Student: The target is chorismate lyase from Pseudoalteromonas.

Target sequence: MPLQLPLELPWLKNTQLVDVEPALSPYLLETQSLTAKLKETCDKFSVTVLANEFRNAPDALRTDLSEQVWCREVTLNCNGKAAVFGQSWLNEDACTVGMDAIGETPLGELLFTDSNWQRGTLEFLRLSTADYPALIELIAPTTGVAPERLFARRSWFKNGKAKILVCEVFISESFYD

Starting antibody Fv, numbered sequentially along each chain: VH: QVQLQESGPGLVKPSETLSLTCTVSGFSNTYFLIHWVRQAPGKGLEWLGVIAEDGSTSYNTPFTSRLTISVDTSKNQFSLKLSSVTAADTAVYYCARSTLDDNWHWGQGTLVTVSS VL: EIVLTQSPDFQSVTPKEKVTITCRASQSIDNELHWYQQKPDQSPKLLIKHASTLLSGIPSRFSGSGSGTDFTLTINSLEAEDAATYYCQQAENLPLTFGQGTKLEIK

This is the structural model for those sequences.
């Protein structure tokens, strides 16, 4: 069930997003911890780890990482339903500082509570849901009907030589009227 | 080479709807946005809103109740409608095209005067 | 909404002199600032994007610098054709906003 986000496409800046759903906008454009925001608005927050392993680096990431990189995939769950799919790519130095071995701890919680991590610019993309069957499989058990489009965001985090690309896809139907 | 040309009536009566068209030529398959910007006589530039080729829009907050931006992709035409105009809406109106790498091309502008 | 404040509002300049125009943002906009030139009865013309990237066909006497909140447009030997109004524009957040303009005239 490997999900390949289109990391080689030109992702959009905030000012290039058009027609974002009102329910999604506060989460999509959150510049602080998304994890903290979900914990604040959910009665029960949890993390499900889907993958935590070495993979061949996507071509888009080879310049910043190695040929093999650590990939962590999770769902951030709100009241037992998957709300956000997270896919993170870690270089060797990020693994050396233990970011590959965090279990069910939300990655955002660690990244935003440690001031040594510097966040880069948020970038965004609109996805056609039909092109991502792995996301449909995550959505279908909780809602039965997937939205026609999904929004994704990404940003780099750096701490010295440690680098992590964090990608998030907003999959809850409640984000999409 | 991309060219943008605004067209529409130069005079509009108060309380009526201002209606403009921007025709874009030299079209390419590059993703782009069309913006509407206005400039009152002797004043600075004011951004009104933006439309993507698929018809999705974002408007500047003061205009959300009066402004409609639309597209006819078969004609490469972008339209602006501003309802309930007053003298404060007298301005030169520009359409402008931006690309993902922030190359901006502007139309020549068209003066719209709101007067009885 | 991000407010851009330009300085000065107006400057009368002798040809061949160096001109500096500043633009200050009310919050950080990283490098998402563009500079435009507008001559009388003409549309704005993009000179510099992303604070410091000079557009093709723009004379090398124009340069831009800065990041965060403080930005500068420099003309390193004013020519007569540079008499115009100059605007900065931020592209960090919607709504897009412009500075109030700086008018340059030739003495």
């Amino acid at each position: 069930m490997p999900l390949q986000l289109p990391l080689e496409l030109p992702w959009l800046k905030n000012t290039q997003l058009v027609d974002v759903e009102p329910a999604l906008s506060p989460y999509l454009l959150e510049t602080q911890s998304l994890t903290a925001k979900l914990k604040e608005t959910c009665d029960k927050f949890s993390v499900t780890v889907l993958a935590n392993e070495f993979r061949n680096a996507p071509d888009a990431l080879r310049t910043d990482l190695s040929e093999q990189v650590w990939c962590r995939e999770v769902t951030l769950n709100c009241n037992g339903k998957a709300a956000v799919f997270g896919q993170s790519w870690l270089n060797e130095d990020a693994c050396t500082v233990g970011m590959d071995a965090i279990g069910e701890t939300p990655l955002g919680e660690l990244l935003f509570t440690d001031s040594n991590w510097q966040r880069g610019t948020l970038e965004f993309l609109r996805l056609s849901t039909a092109d991502y069957p792995a996301l449909i499989e995550l959505i279908a058990p909780t809602t039965g009907v997937a939205p026609e489009r999904l929004f994704a965001r990404r940003s780099w985090f750096k701490n010295g030589k440690a680098k992590i690309l964090v990608c998030e896809v907003f999959i809850s139907e409640s984000f999409y009227d | 080479q991309v060219q943008l040309q605004e067209s529409g009536p130069g005079l509009v009566k108060p309380s009526e709807t201002l209606s403009l068209t921007c025709t874009v030529s030299g079209f390419s398959n590059t993703y782009f946005l069309i913006h509407w910007v206005r400039q009152a006589p002797g004043k600075g530039l004011e951004w009104l809103g933006v439309i993507a080729e698929d018809g999705s829009t974002s408007y500047n907050t003061p205009f959300t109740s009066r402004l409609t931006i639309s597209v006819d992709t078969s004609k490469n035409q972008f339209s602006l409608k501003l309802s309930s105009v007053t003298a404060a809406d007298t301005a030169v109106y520009y359409c402008a095209r931006s690309t993902l790498d922030d190359n901006w091309h502007w139309g020549q502008g068209t003066l719209v005067t709101v007067s009885s | 909404e991000i407010v851009l404040t330009q300085s000065p509002d107006f400057q009368s300049v002798t040809p061949k002199e160096k001109v500096t125009i500043t633009c200050r943002a009310s919050q950080s906009i990283d490098n998402e600032l563009h500079w435009y030139q507008q001559k009388p009865d003409q549309s704005p013309k993009l000179l510099i994007k992303h604070a410091s990237t000079l557009l093709s066909g723009i004379p090398s006497r124009f340069s831009g610098s800065g990041s965060g909140t403080d930005f500068t447009l420099t003309i390193n030997s004013l020519e007569a054709e540079d008499a115009a109004t100059y605007y900065c524009q931020q592209a960090e957040n919607l709504p897009l906003t412009f500075g109030q303009g700086t008018k340059l005239e030739i003495k």

Tutor: All the structures and binding effects here are predicted by computation, and none is measured.

Student: How does the first trial, light Glu92Ile in CDR-L3, fare?

Tutor: It is predicted to bind far worse than the starting design. Light Glu92 only grazes the target's Asn14 and Thr15, and the mutant cannot be placed reliably, so the contacts explain little. Perhaps a branched, hydrophobic side chain suits this spot poorly beside those polar residues.

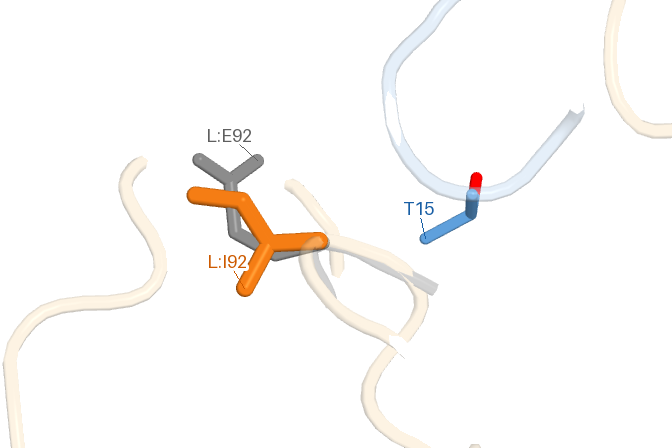
Light Glu92Ile near target Thr15, with the old side chain in gray, the new one in orange and the target in blue. Throughout, dashed lines are the polar contacts of just the one model drawn; the discussion ignores those that don't recur across predictions.

Student: What about heavy Asp54Glu, in CDR-H2?

Tutor: That mutation is predicted to be severely damaging. Heavy Asp54 forms a salt bridge with the target's Arg126, whereas the glutamate variant has no dependable binding arrangement. Glutamate keeps the negative charge and adds one methylene group, which suggests that the length of the acid matters here.

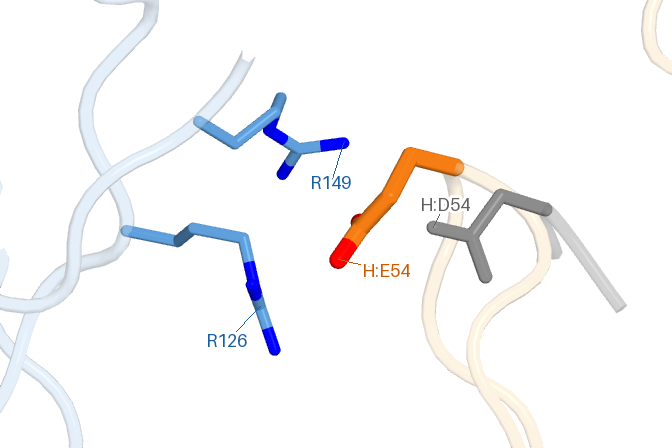
Heavy Asp54Glu with target Arg126 and Arg149.

Student: And heavy Asp54Glu + heavy Ser56His + light Glu32Tyr?

Tutor: This variant is predicted to bind far worse than the start. Besides altering the bridge to target Arg126, it replaces heavy Ser56, which rests against target Val18 and Asp19, and light Glu32 in CDR-L1, which pairs with target Lys13. Its new contacts are uncertain. Heavy Asp54Glu is already damaging alone, so the other two mutations cannot be judged.

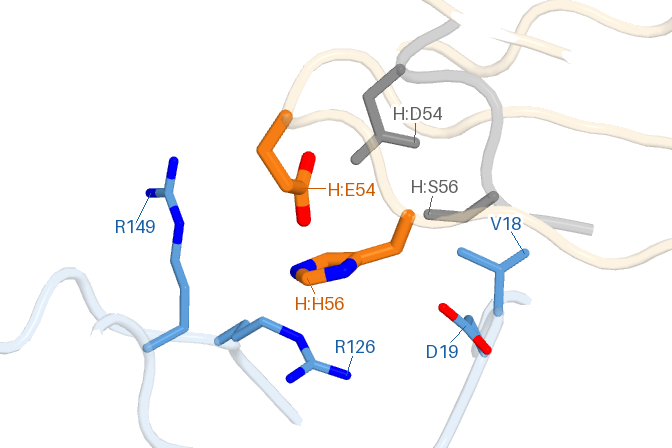
Heavy Ser56His and heavy Asp54Glu beside target Val18, Asp19, Arg126 and Arg149.

Student: What comes of heavy Asp102Tyr + light Asp30Ser + light Leu94Ser?

Tutor: Together they are predicted to be highly damaging. In the start, heavy Asp102 in CDR-H3 makes a salt bridge to target Lys13, light Leu94 lies against target Thr15, and light Asp30 brushes target Thr121. The mutant has no trustworthy modelled position. Losing either the charge pair or the leucine's packing could be responsible.

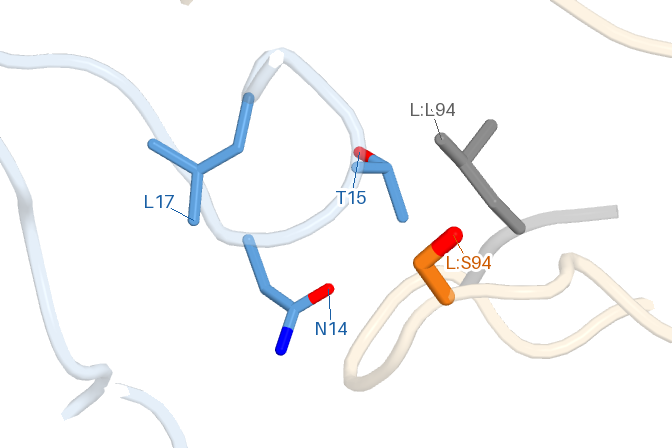
Light Leu94Ser with target Asn14, Thr15 and Leu17.

Student: How does light Leu96His, in CDR-L3, do?

Tutor: It is predicted to bind worse, so the start remains the running best. Light Leu96 also sits against target Thr15, and where the histidine would lie is unclear. A flat, polar ring may fit against that threonine less well than an aliphatic side chain does.

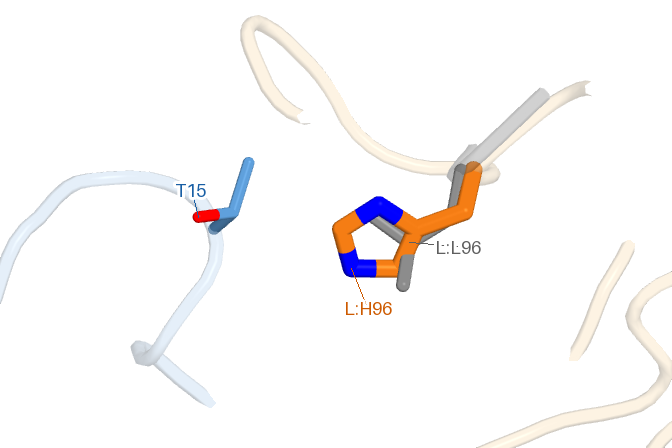
Light Leu96His next to target Thr15.

Student: What happens with light Ala91Asp, in the same loop?

Tutor: The design is predicted to bind far better and becomes the running best. Light Ala91 offers just a backbone hydrogen bond to target Thr15. Aspartate keeps that bond, and adds a side-chain hydrogen bond to Thr15 and a salt bridge with target Lys13. The gain probably comes from one short carboxylate serving both a polar and a positively charged neighbor.

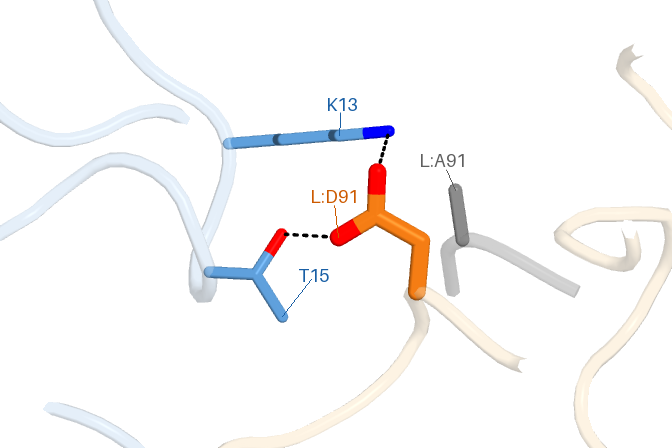
Light Ala91Asp with target Lys13 and Thr15.

Student: With that carried forward, what does light Leu94Val do?

Tutor: It is predicted to be very damaging. Valine still touches target Thr15, as leucine does, but the heavy chain loses contacts: Tyr31 leaves target Leu12, and Asp54 and Ser56 lose their bonds to target Arg126. The shorter side chain may change how the whole Fv sits.

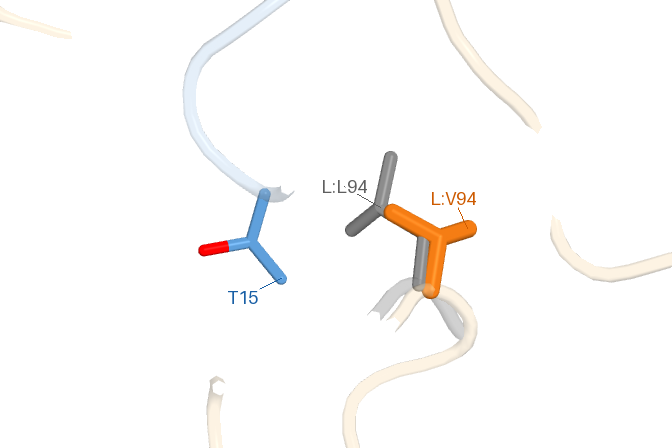
Light Leu94Val near target Thr15, with the old binder laid onto the new pose.

Student: And heavy Ser58Asp, in CDR-H2?

Tutor: This mutation is predicted to be advantageous, and it joins light Ala91Asp in the running best. Heavy Ser58 hydrogen-bonds to the backbone of target Asp19. Aspartate does so too and also rests against target Val18, so its slightly greater size plausibly fills the space better.

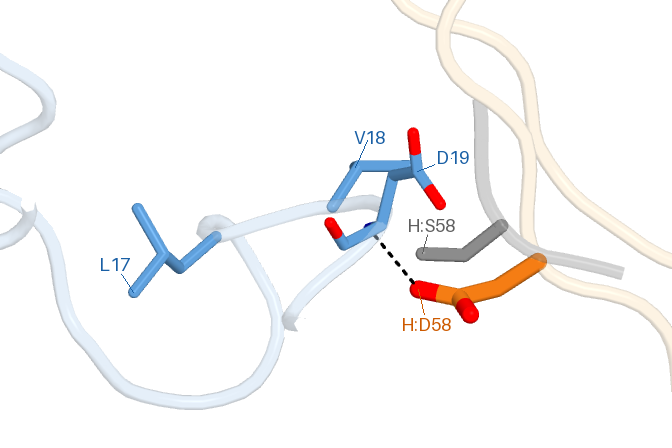
Heavy Ser58Asp alongside target Leu17, Val18 and Asp19.

Student: What is the outcome of heavy Asp58Asn + light Glu32Arg + light Asn93Thr?

Tutor: That combination is predicted to bind far worse, with no reliable picture of the complex. It alters heavy Asp58's contact with target Val18 and Asp19, light Glu32's salt bridge to target Lys13, and light Asn93's hydrogen bond to target Asn14. Putting a positive arginine by the lysine is a likely problem, although the trial does not isolate it.

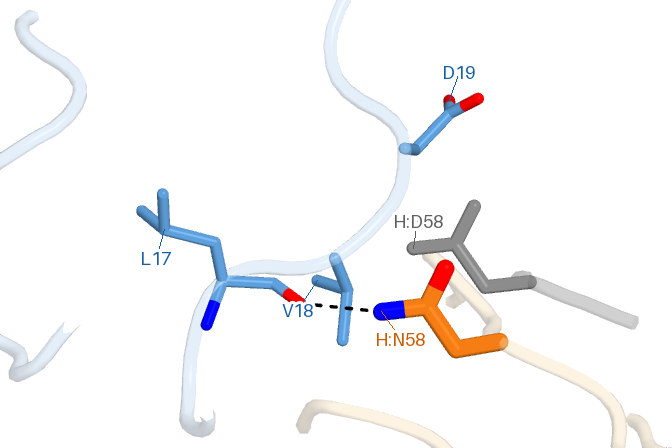
Heavy Asp58Asn with target Leu17, Val18 and Asp19.

Student: How about light Glu92His?

Tutor: It is predicted to be tolerated, with no clear gain, so the running best keeps glutamate. Both residues make a backbone hydrogen bond with target Asn14, which may be why the charge matters little. Light Glu32's packing against target Lys13 and light Asp91's side-chain bond to target Thr15 drop out at no evident cost.

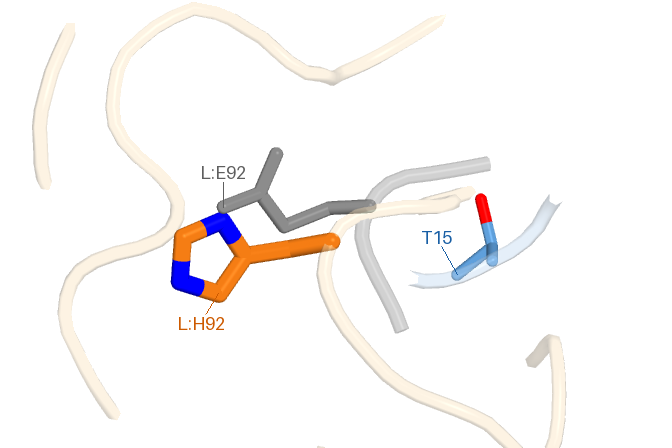
Light Glu92His close to target Thr15.

Student: What about heavy Ser56Gly + heavy Thr99Asp + light Asn93Ser?

Tutor: The variant is predicted to bind better, and all three mutations enter the running best. Heavy Gly56 gives up serine's hydrogen bond to target Arg126 and only skims target Val18 and Asp19. Light Ser93 loses asparagine's bond to target Asn14, while heavy position 99 hardly meets target Gln16 before or after. These contacts do not explain the gain, and no single mutation can take the credit.

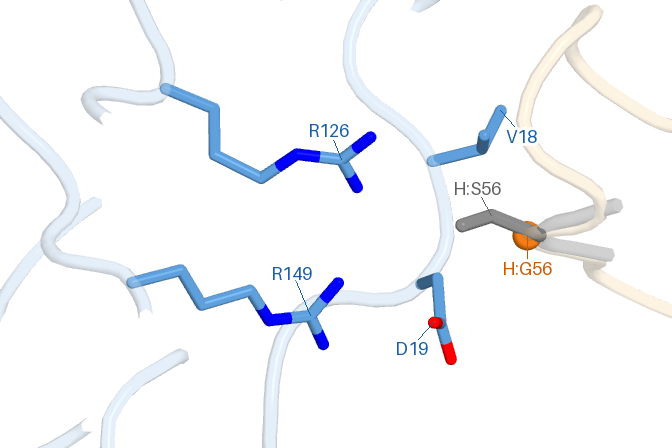
Heavy Ser56Gly with target Val18, Asp19, Arg126 and Arg149.

Student: How does heavy Tyr31Asn, in CDR-H1, compare?

Tutor: It is predicted to bind about as well and is not carried forward. Heavy Tyr31 leans on target Leu12 and hydrogen-bonds to the backbone of target Gln16, while asparagine makes no lasting contact. Heavy Leu33 picks up packing against target Val18, which may compensate, or the tyrosine may simply contribute little.

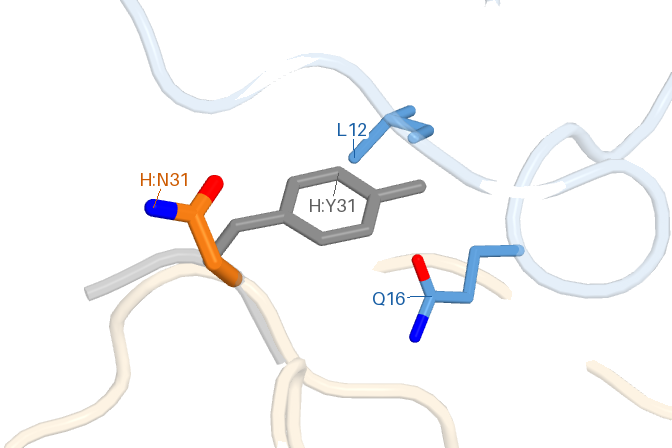
Heavy Tyr31Asn near target Leu12 and Gln16.

Student: And heavy Tyr31Asp + heavy Gly56Ser + heavy Asp102Ser?

Tutor: This set is predicted to be strongly damaging. Heavy Asp31 loses the tyrosine's contacts and merely brushes target Pro10, while heavy Ser56 regains target Val18, Asp19 and Arg126. Heavy Ser102 has only a hydrogen bond to target Lys13, where aspartate has a salt bridge and a bond to target Gln16. Light Asp91 also trades a hydrogen bond to target Thr15 for packing. The lost charge pair is one plausible cause among several.

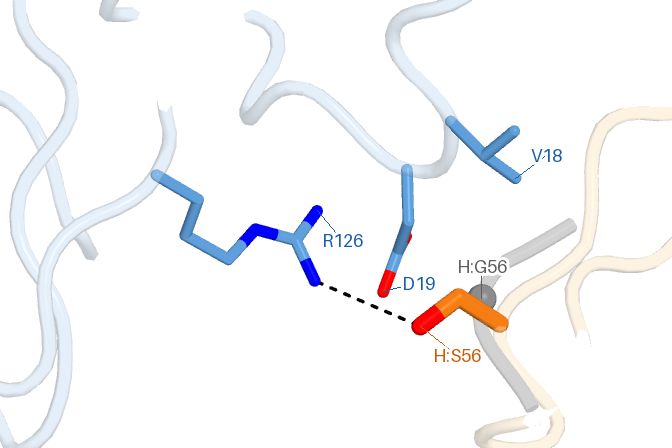
Heavy Gly56Ser beside target Val18, Asp19 and Arg126.

Student: What does light His50Gln, in CDR-L2, do?

Tutor: Predicted binding is essentially unchanged, and histidine stays. Either side chain only just reaches target Lys13, so the position appears peripheral. Heavy Asp102 loses its hydrogen bond to target Gln16, which hints that this bond is dispensable.

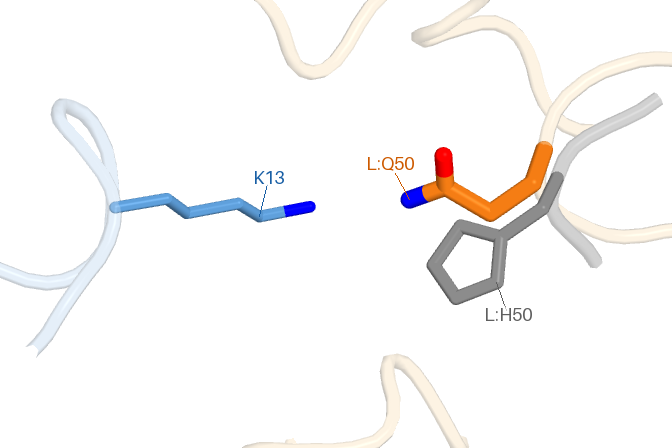
Light His50Gln with target Lys13.

Student: How does heavy Asn29Tyr + heavy Glu53Thr + heavy Asp102Ser fare?

Tutor: It is predicted to bind worse than the running best. Heavy positions 29 and 53 have no persistent contact with the target in either form. Serine at heavy 102 again reduces the salt bridge with target Lys13 to a hydrogen bond and loses target Gln16, although heavy Leu100 gains packing against target Leu12. The missing charge is the likeliest cause, but the other mutations could act indirectly.

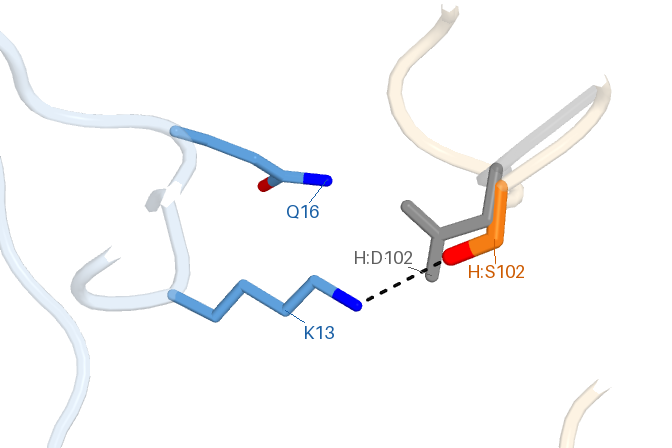
Heavy Asp102Ser with target Lys13 and Gln16.

Student: What about light Leu94Arg?

Tutor: Arginine there is predicted to be damaging. It keeps leucine's packing against target Thr15 and adds hydrogen bonds to the backbone of target Thr15 and Leu17, and heavy Ala52 now meets target Val18. However, heavy Asp54 loses its bridge to target Arg126, and heavy Asp58 loses target Val18 and Asp19. As with valine, a different shape here seems to unsettle CDR-H2.

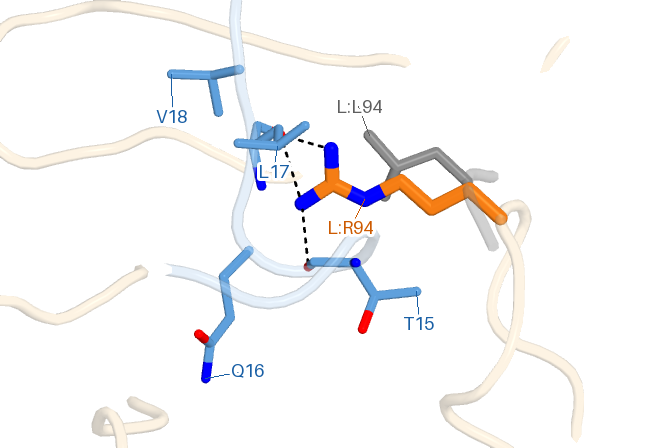
Light Leu94Arg among target Thr15, Gln16, Leu17 and Val18.

Student: And light Glu92Gln?

Tutor: It is predicted to be tolerated, leaving the running best as it is. Glutamine keeps the backbone hydrogen bond with target Asn14. Like histidine, it suggests that a polar residue serves here without a negative charge.

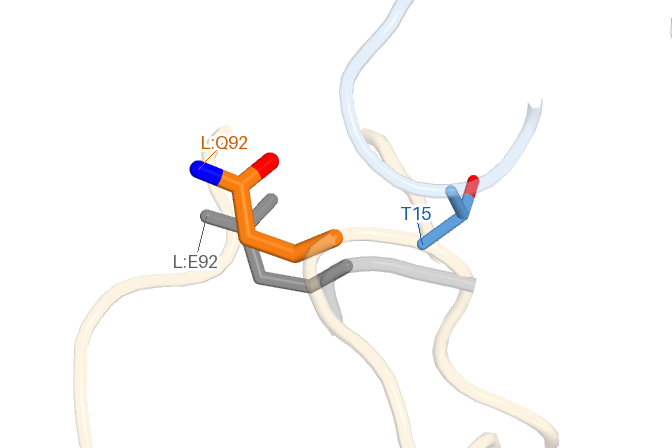
Light Glu92Gln near target Thr15.

Student: Which design is best overall?

Tutor: It is the one carrying heavy Ser56Gly + heavy Ser58Asp + heavy Thr99Asp + light Ala91Asp + light Asn93Ser. It is predicted to bind far better than the start, and its interface is modelled with confidence.

Its sequence: VH: QVQLQESGPGLVKPSETLSLTCTVSGFSNTYFLIHWVRQAPGKGLEWLGVIAEDGGTDYNTPFTSRLTISVDTSKNQFSLKLSSVTAADTAVYYCARSDLDDNWHWGQGTLVTVSS VL: EIVLTQSPDFQSVTPKEKVTITCRASQSIDNELHWYQQKPDQSPKLLIKHASTLLSGIPSRFSGSGSGTDFTLTINSLEAEDAATYYCQQDESLPLTFGQGTKLEIK

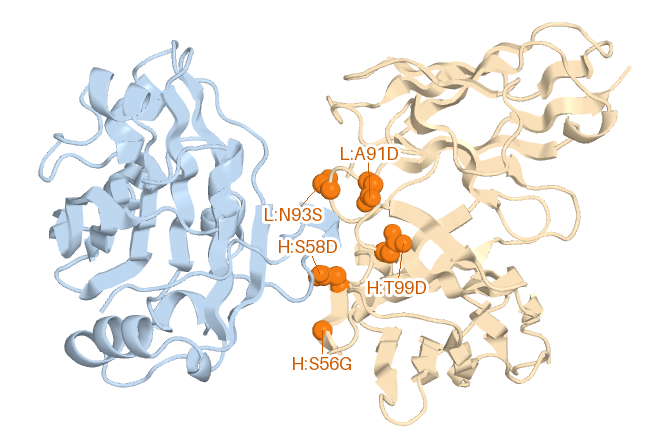
The whole final complex, with the target in pale blue, the binder in pale orange and side chains that differ from the start as orange spheres.

Student: So what does this target want from a binder?

Tutor: The predictions favor acids around the target's Lys13, supplied by light Asp91, light Glu32 and heavy Asp102. The case is clearest for light Asp91, which also bonds to target Thr15, since the other two change only in combinations. In CDR-H2 they favor aspartate at heavy 54, facing target Arg126, and at heavy 58, against target Val18 and the Asp19 backbone. Leucines at light 94 and 96 suit target Thr15. Heavy Leu33 and Leu100 contact target Gln16, though no trial varies them.

There appears to be some freedom at heavy 31 and light 50, and among polar residues at light 92. The predictions argue against isoleucine at light 92, histidine at light 96, a longer acid at heavy 54 and combinations that remove an acid near target Lys13. They also disfavor resizing light Leu94, where a replacement can keep or even add local contacts while costing the heavy chain its bridge to target Arg126.